Q: What is the target, and where does the binder sit on it?

A: It is a metalloendopeptidase from the fish group Clupeocephala, possibly just one domain of the protein. The binder, a 123-residue nanobody, is modelled against a site made mostly of loops. All the structures and outcomes discussed here are computed, so they are plausible predictions that no measurement has confirmed.

Q: Here is the target sequence: MTFHLSASSELLMEGDLVVPRTRNALACWNNNCLWKKSSNGKVEVPYTVNSQFSSAAKRKIQNAMATFNRKTCVQFVARSTQRDYISIENRDGCFSSLGRTGGKQVVSLQKNGCVYHGIIQHELNHALGFYHEQTRSDRDQYVKINWNYINPRMTHNFKKQRTNNLNTPYDYSSVMHYGRTAFTVQNGRETITPIPNRRVKIGQRQGLSTTDILRINKLYGC

And here is the starting nanobody: EVQLVESGGGVVQPGGSLRLSCAASGFTISFYSLEWYRQAAGIERELIASIKSSGRRAYVDSVKGRFTISRDNSENTMYLQMNSLRAEDTGLYYCTANPFFSADFGDFGINYWGQGTLVTVSS

Here is the predicted structure of the unmutated complex.
Amino acid sequence: MTFHLSASSELLMEGDLVVPRTRNALACWNNNCLWKKSSNGKVEVPYTVNSQFSSAAKRKIQNAMATFNRKTCVQFVARSTQRDYISIENRDGCFSSLGRTGGKQVVSLQKNGCVYHGIIQHELNHALGFYHEQTRSDRDQYVKINWNYINPRMTHNFKKQRTNNLNTPYDYSSVMHYGRTAFTVQNGRETITPIPNRRVKIGQRQGLSTTDILRINKLYGC
Amino acid sequence: EVQLVESGGGVVQPGGSLRLSCAASGFTISFYSLEWYRQAAGIERELIASIKSSGRRAYVDSVKGRFTISRDNSENTMYLQMNSLRAEDTGLYYCTANPFFSADFGDFGINYWGQGTLVTVSS
Repeated sequence: MTFHLSASSELLMEGDLVVPRTRNALACWNNNCLWKKSSNGKVEVPYTVNSQFSSAAKRKIQNAMATFNRKTCVQFVARSTQRDYISIENRDGCFSSLGRTGGKQVVSLQKNGCVYHGIIQHELNHALGFYHEQTRSDRDQYVKINWNYINPRMTHNFKKQRTNNLNTPYDYSSVMHYGRTAFTVQNGRETITPIPNRRVKIGQRQGLSTTDILRINKLYGC
Repeated sequence: EVQLVESGGGVVQPGGSLRLSCAASGFTISFYSLEWYRQAAGIERELIASIKSSGRRAYVDSVKGRFTISRDNSENTMYLQMNSLRAEDTGLYYCTANPFFSADFGDFGINYWGQGTLVTVSS
């Protein structure tokens, strides 16, 4: 694994995913990375929001969560005593763990850059267990990766993952999809180009796509 | 037009100092993670210093204590103060701006690089 200098104390992959510590890696791969469904059919995800966030920022975070609560069985709820929970903190960068890790897990939303509706939803979606779209095992049918333009220290961010695609099509409009110039070493040069239609838009951060919502519902049996 | 322009490179004796500047135009640096890279002849470009929009700084071991990265958001400019320069610090110095700390966000994910400024440390 190629390590790079970052302002975060955590090792990151794919730009914003905390690298799992080895003692828990097998538990994630055996579906222990999912938040648990209760008898009422809901999947409650307890959370806290650090006091450093302004009331306006807290409202944006709550509004981003509301889409999950309304359109899926996943319910973000204010933490009281739950052992497993998301702690939303103002750390350096936007990042999350993949799925439920057990105990406290940080979702970082740096207040100067990450407190936007689609970015919050992107990091929360990682916490539900979703990788970036362009790391799908079938991604090469949908995008060309232009390796010569990728920062050599960052090529690991484009590694395919063994993903369960939940019988859903590749979604260029997924909030989990990288933009065209992610990690470029040359201004304006694309590192990711959609195929066959180069003009298809990728990298939107307006919010969860219809397919993003469908995948959450399939994964959690909503 | 969006640009990053480095300046302040030059020839300096070992033990000397230089201050590099990285001026941004066409965008506001306050929302970016800013970095300095160095490329010596025959070696891959290496990250040497970073500063986040929060002001948090990080350095590689070879420059810690000698180099200081800083930013002035009002001047839209980043700096690298280089003290106690050594022959191995010779190289082309690039600045870069990375939005949202990984450049993985669409219209927010555009990376910018400067053209580089040459630093030569020789007696």

How do they meet?

A: Numbering runs sequentially along each chain, without an antibody scheme. In the binder's CDR2 loop, Lys52, Ser54 and Arg56 gather around target Asp92, while Ser53 hydrogen bonds to target Gln110. In CDR3, Phe100 rests against target Gly113. The framework also takes part: Tyr37 hydrogen bonds to target Asn151, Leu47 lies against target Leu5 and Arg153, and Trp113 meets target Thr184, Val185 and Asn187. This design is the first baseline, and any design that beats the baseline replaces it.

Q: What does Phe105His do in the binder's CDR3?

A: It scores level with the baseline and is not kept. The phenylalanine only grazes target Arg205, and the histidine finds no lasting partner. The binder shifts on the target, but there seems to be little contact to lose at this position in this design.

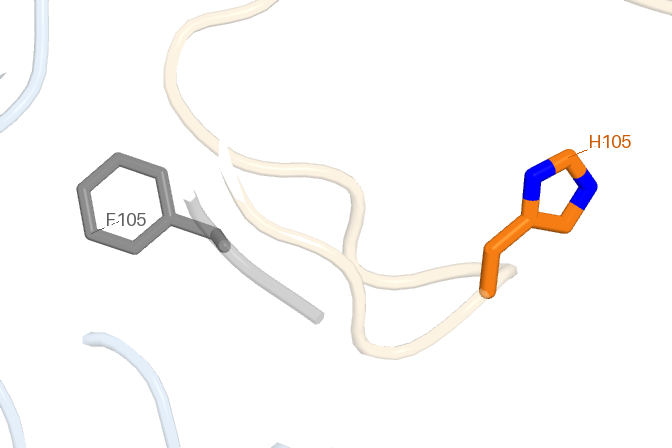
Phe105His, with the old binder laid onto the new pose, the old side chain gray and the new one orange; target residues, blue in close-ups, are too distant to appear here. Only one of the repeated predictions is pictured each time, with dashes for its possible hydrogen bonds; the text follows the consensus of the predictions, so the two can differ.

Q: What about Phe31Gly, in CDR1?

A: Computed binding goes up sharply, and this design becomes the baseline. Phe31 has no stable contact with the target, whereas Gly31 hydrogen bonds through its backbone to target Gln110. Elsewhere, binder Ser54 adds a backbone hydrogen bond to target Asp92, and binder Ala58 leaves target Leu5. Removing a bulky ring that has no partner may let the main chain settle against the target.

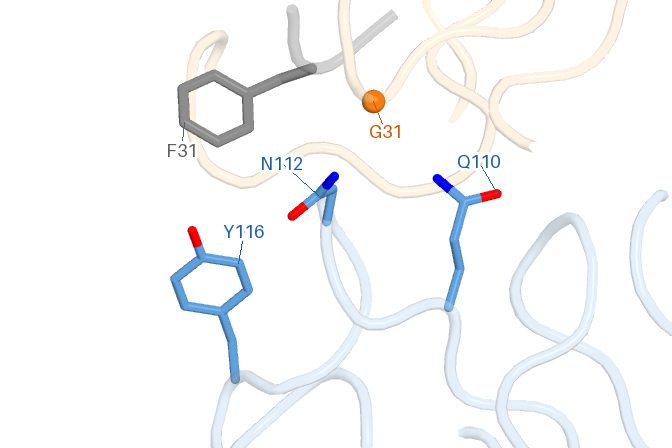
Phe31Gly, shown with target Gln110, Asn112 and Tyr116.

Q: How does Phe101His fare in CDR3?

A: Computed binding is essentially unchanged, so Phe101 stays. The phenylalanine lies against target Asp16 and Cys94, and the histidine keeps only the Cys94 contact. A smaller, more polar ring appears to serve about as well here.

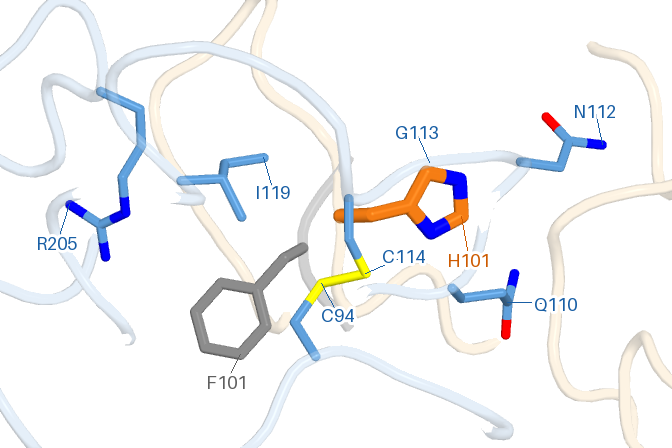
Phe101His among target residues including Cys94, Gly113, Cys114 and Ile119.

Q: And Gly31Gln, back in CDR1?

A: That design scores far below the baseline, and glycine is retained. Gln31 keeps the backbone hydrogen bond to target Gln110 and adds packing against target Asn112, so its own contacts do not explain the drop. Farther away, binder Glu44 gains contact with target Pro152, but binder Phe108 loses target Ile119 and Arg205, and binder Asn111 loses target Phe183. The cost may lie in how CDR3 sits in this particular design.

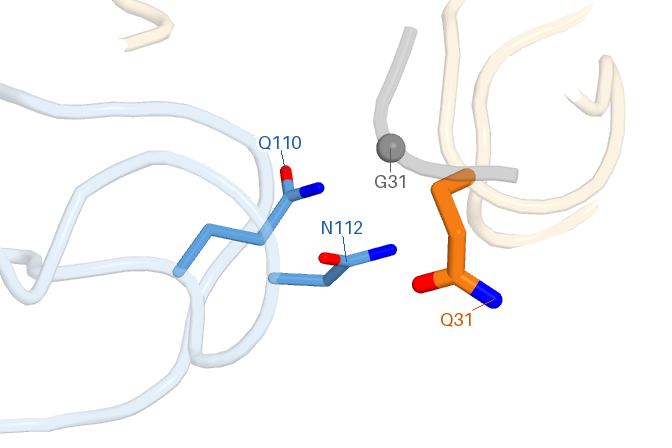
Gly31Gln beside target Gln110 and Asn112.

Q: What happens with Asn111Asp in CDR3?

A: Computed binding goes down steeply, and the mutation is dropped. Asn111 rests against target Phe183. With aspartate, the binder cannot be placed reliably, so there are no new contacts to interpret. Aspartate has nearly the same shape as asparagine, but it carries a negative charge and lacks the amide's hydrogen bond donor. Either difference could be unwelcome beside this target loop.

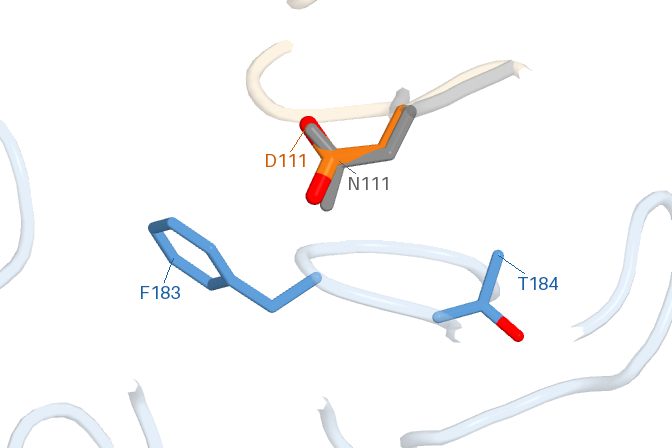
Asn111Asp, shown with target Phe183 and Thr184.

Q: And its neighbour, Ile110Thr?

A: This one scores above the baseline and is carried forward along with Gly31. Isoleucine merely brushes target Thr181, while threonine hydrogen bonds to it. Both side chains branch close to the backbone, but threonine has a hydroxyl, which probably suits this polar partner. Other CDR3 contacts change too: binder Phe108 trades target Ile119 for packing on Tyr178 and a backbone hydrogen bond with Gly179, and binder Ala103 leaves target Tyr116.

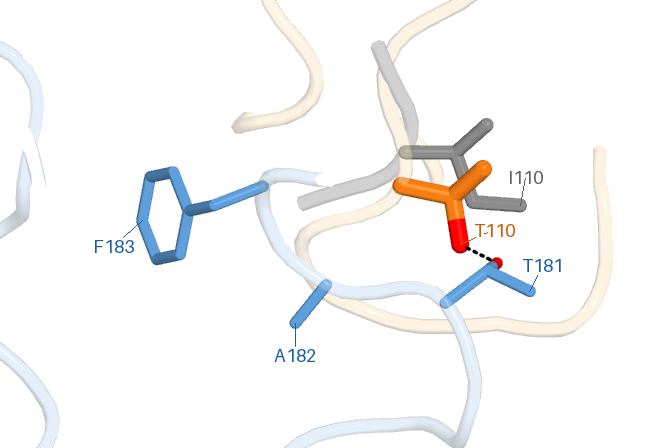
Ile110Thr next to target Thr181, Ala182 and Phe183.

Q: With Thr110 in place, what does Phe101His do?

A: It scores about the same as the baseline, which stands. Both rings lie against target Cys94, and the histidine also hydrogen bonds to that residue's backbone as the binder shifts. An added hydrogen bond need not be a net gain, perhaps because the polar groups must give up water to form it.

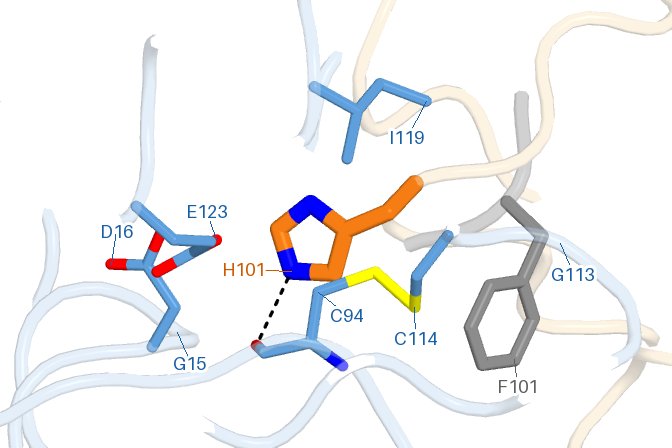
Phe101His with nearby target residues including Asp16, Cys94, Ile119 and Glu123.

Q: How does Thr110Val compare?

A: Computed binding goes down, so threonine remains. Valine is almost the same shape, with a methyl in place of the hydroxyl. It loses the hydrogen bond to target Thr181 and only skims that residue, Ala182 and Phe183. The backbone bond between binder Phe108 and target Gly179 also disappears. Since isoleucine and valine both trail threonine, the hydroxyl is the likely advantage.

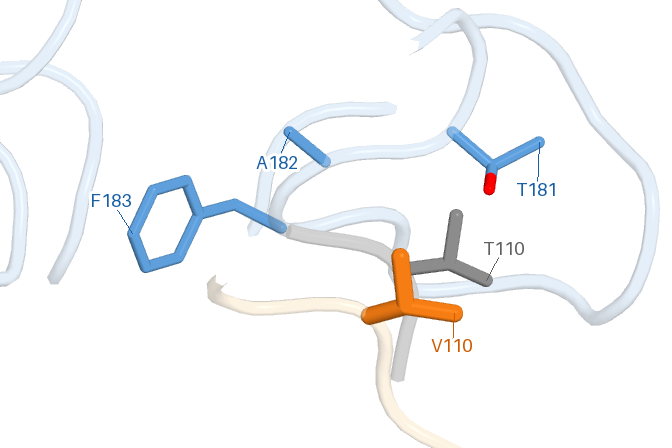
Thr110Val next to target Thr181, Ala182 and Phe183.

Q: What comes of Phe100Pro, earlier in CDR3?

A: The design scores above the baseline and takes its place. In the outgoing baseline, Phe100 lies against target Gly15 and Asp16. Proline instead nestles against target Gly93, Cys94, Gly113 and Cys114, and its backbone hydrogen bonds with that of Cys94. Glycines leave the target's main chain accessible, and a compact ring that restrains the binder's loop plausibly fits such a surface.

The binder also repositions. Its Asn111 gains a hydrogen bond to the backbone of target Phe183, its Asp107 loses one to target Thr181, and its Phe108 gives up target Tyr178 and Gly179. The gain may therefore reflect the seating of the whole loop.

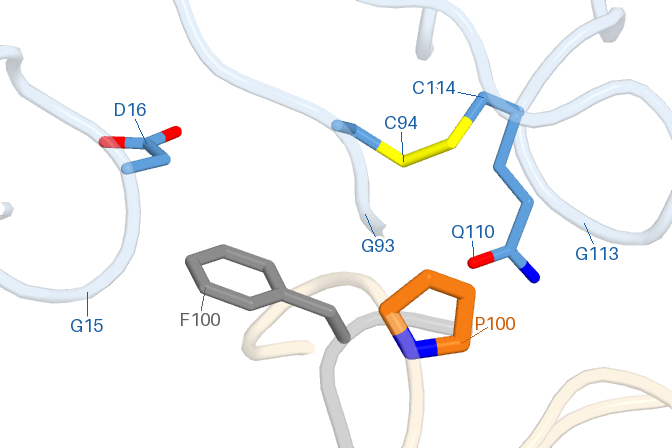
Phe100Pro with target residues including Gly15, Asp16, Gly93, Cys94, Gly113 and Cys114.

Q: And Pro100Asn at the same position?

A: Computed binding goes down by a wide margin, and proline stays. Asparagine still touches target Cys94 but loses the backbone hydrogen bond and the packing against target Gly93, Gly113 and Cys114. The binder moves, and its Phe101 comes away from target Ile119. Being smaller than phenylalanine is apparently not enough, which points to proline's shape and rigidity.

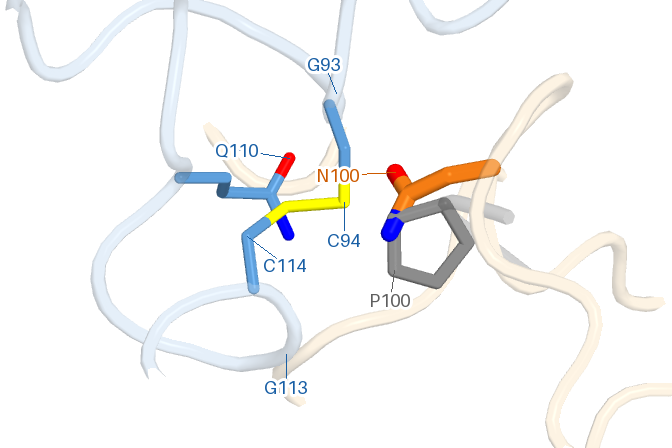
Pro100Asn with target Gly93, Cys94, Gln110, Gly113 and Cys114.

Q: What does Gly31Gln do on the baseline carrying Pro100 and Thr110?

A: Here it scores on a par with the baseline, and Gly31 is kept. The backbone hydrogen bond to target Gln110 persists, and the glutamine lies against target Asn112 and Gly113. The pose changes, with binder Ser30 gaining a backbone hydrogen bond to target Asn112. The same mutation is very costly before the CDR3 changes, so what position 31 tolerates seems to depend on the rest of the interface.

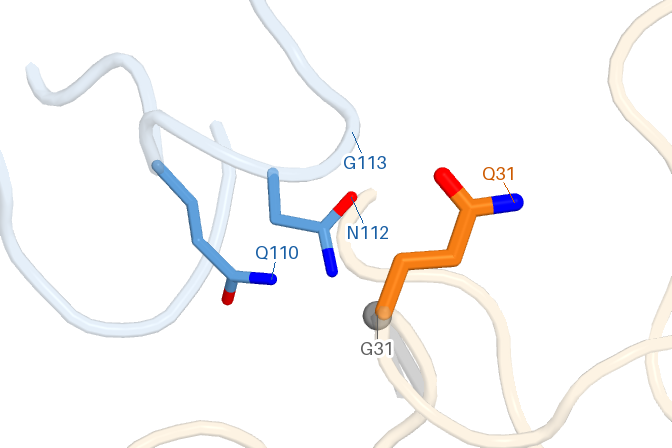
Gly31Gln beside target Gln110, Asn112 and Gly113.

Q: What about Phe108Ser in CDR3?

A: Computed binding holds steady, and the baseline is unchanged. Phe108 now rests against target Asn112 and Gly113, whereas serine makes no persistent contact. Binder Pro100 picks up packing against target Gln110. Either the ring contributes little in this pose or the new contact offsets its loss.

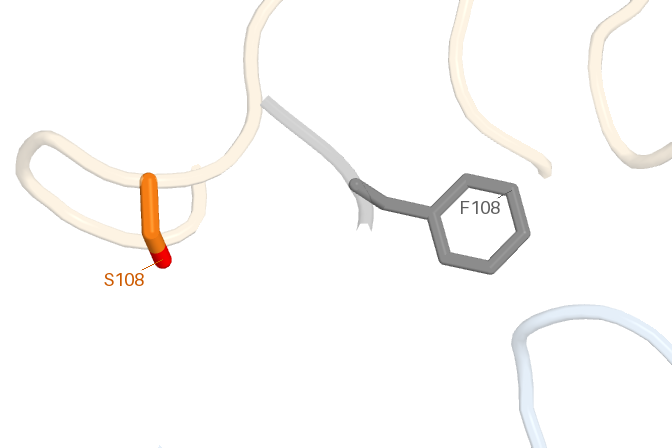
Phe108Ser, with the old binder laid onto the new pose and no target residue near enough to draw.

Q: How does Lys52Arg fare in CDR2?

A: It scores neither clearly above nor below the baseline, so lysine stays. Both long, positively charged side chains lie against target Asp92, which may make them interchangeable. Binder Pro100 gains contact with target Gln110, and binder Asp104 touches target Gly179 and hydrogen bonds to Thr181, without any evident benefit.

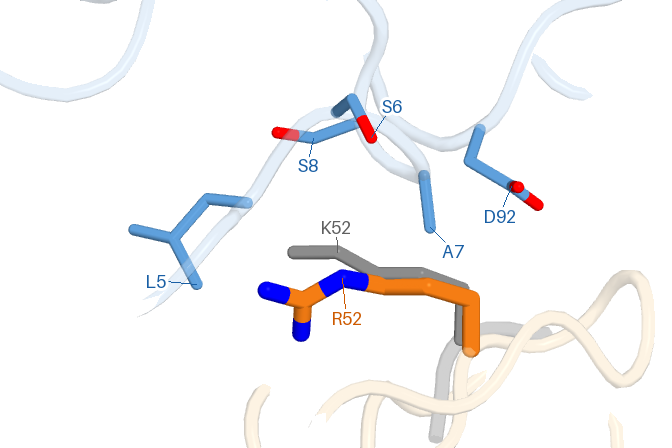
Lys52Arg with target Leu5, Ser6, Ala7, Ser8 and Asp92.

Q: And Ser50Thr, also in CDR2?

A: There is no real change in computed binding, and the mutation is not adopted. Neither residue holds a contact with the target, so the extra methyl seems to have nothing to act on.

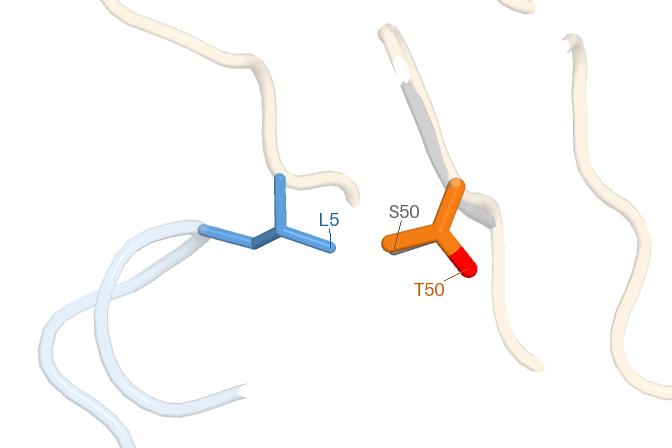
Ser50Thr, shown with target Leu5.

Q: What does Ser50Ala do?

A: It roughly ties with the baseline, which keeps its serine. Serine has no regular partner on the target, and alanine makes only glancing contact with target Leu5. The hydroxyl here appears dispensable.

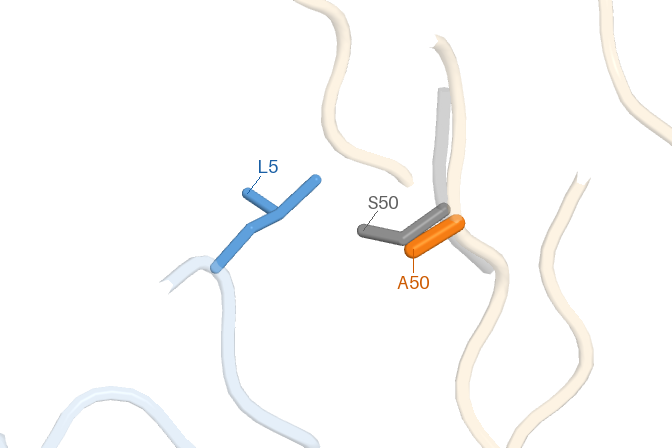
Ser50Ala, shown with target Leu5.

Q: Which design is best overall?

A: The one combining Phe31Gly, Phe100Pro and Ile110Thr. It scores far above the starting nanobody, and its interface is predicted with confidence. Its sequence is: EVQLVESGGGVVQPGGSLRLSCAASGFTISGYSLEWYRQAAGIERELIASIKSSGRRAYVDSVKGRFTISRDNSENTMYLQMNSLRAEDTGLYYCTANPPFSADFGDFGTNYWGQGTLVTVSS

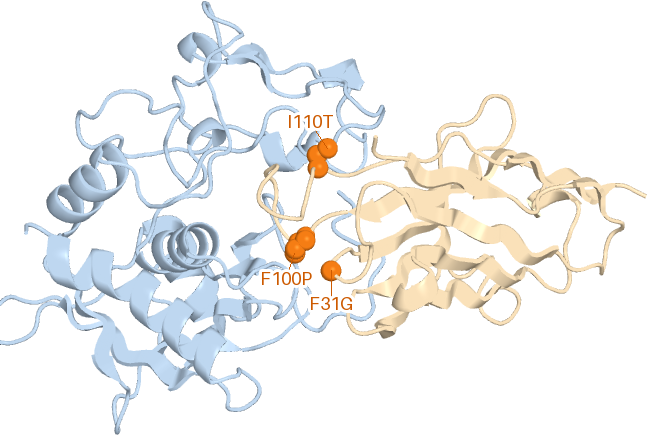
The whole final complex, with the target pale blue, the binder pale orange and the side chains that differ from the start as orange spheres.

Q: So what does this target want from a binder?

A: The predictions favor a close fit to its loops, with hydrogen bonds that often involve the main chain. At binder position 100 they favor proline, set against the target's glycines and cysteines, over phenylalanine or asparagine. At 110 they favor threonine, which hydrogen bonds to target Thr181, over the nonpolar isoleucine or valine. At 111 they favor neutral asparagine, which in the best design bonds to the backbone of target Phe183 and Thr184, and they strongly disfavor aspartate. At 31, where the backbone meets target Gln110, glycine is the dependable choice: phenylalanine scores far lower, and glutamine matches it only in the design carrying Pro100 and Thr110.

Around these positions, the best design keeps CDR2 against target Asp92 and uses framework Tyr37, Leu47 and Trp113, though no mutation tests those framework contacts. Binder Phe105 ends up against target Tyr116, Ile119, Arg205 and Gln206, so its tolerance of histidine in the starting design may not carry over. The substitutions at binder positions 50, 52, 101 and 108 make little predicted difference. The predictions thus favor keeping Gly31, Pro100, Thr110 and Asn111, and avoiding phenylalanine at 31, the loss of proline at 100, a purely hydrophobic side chain at 110 and aspartate at 111.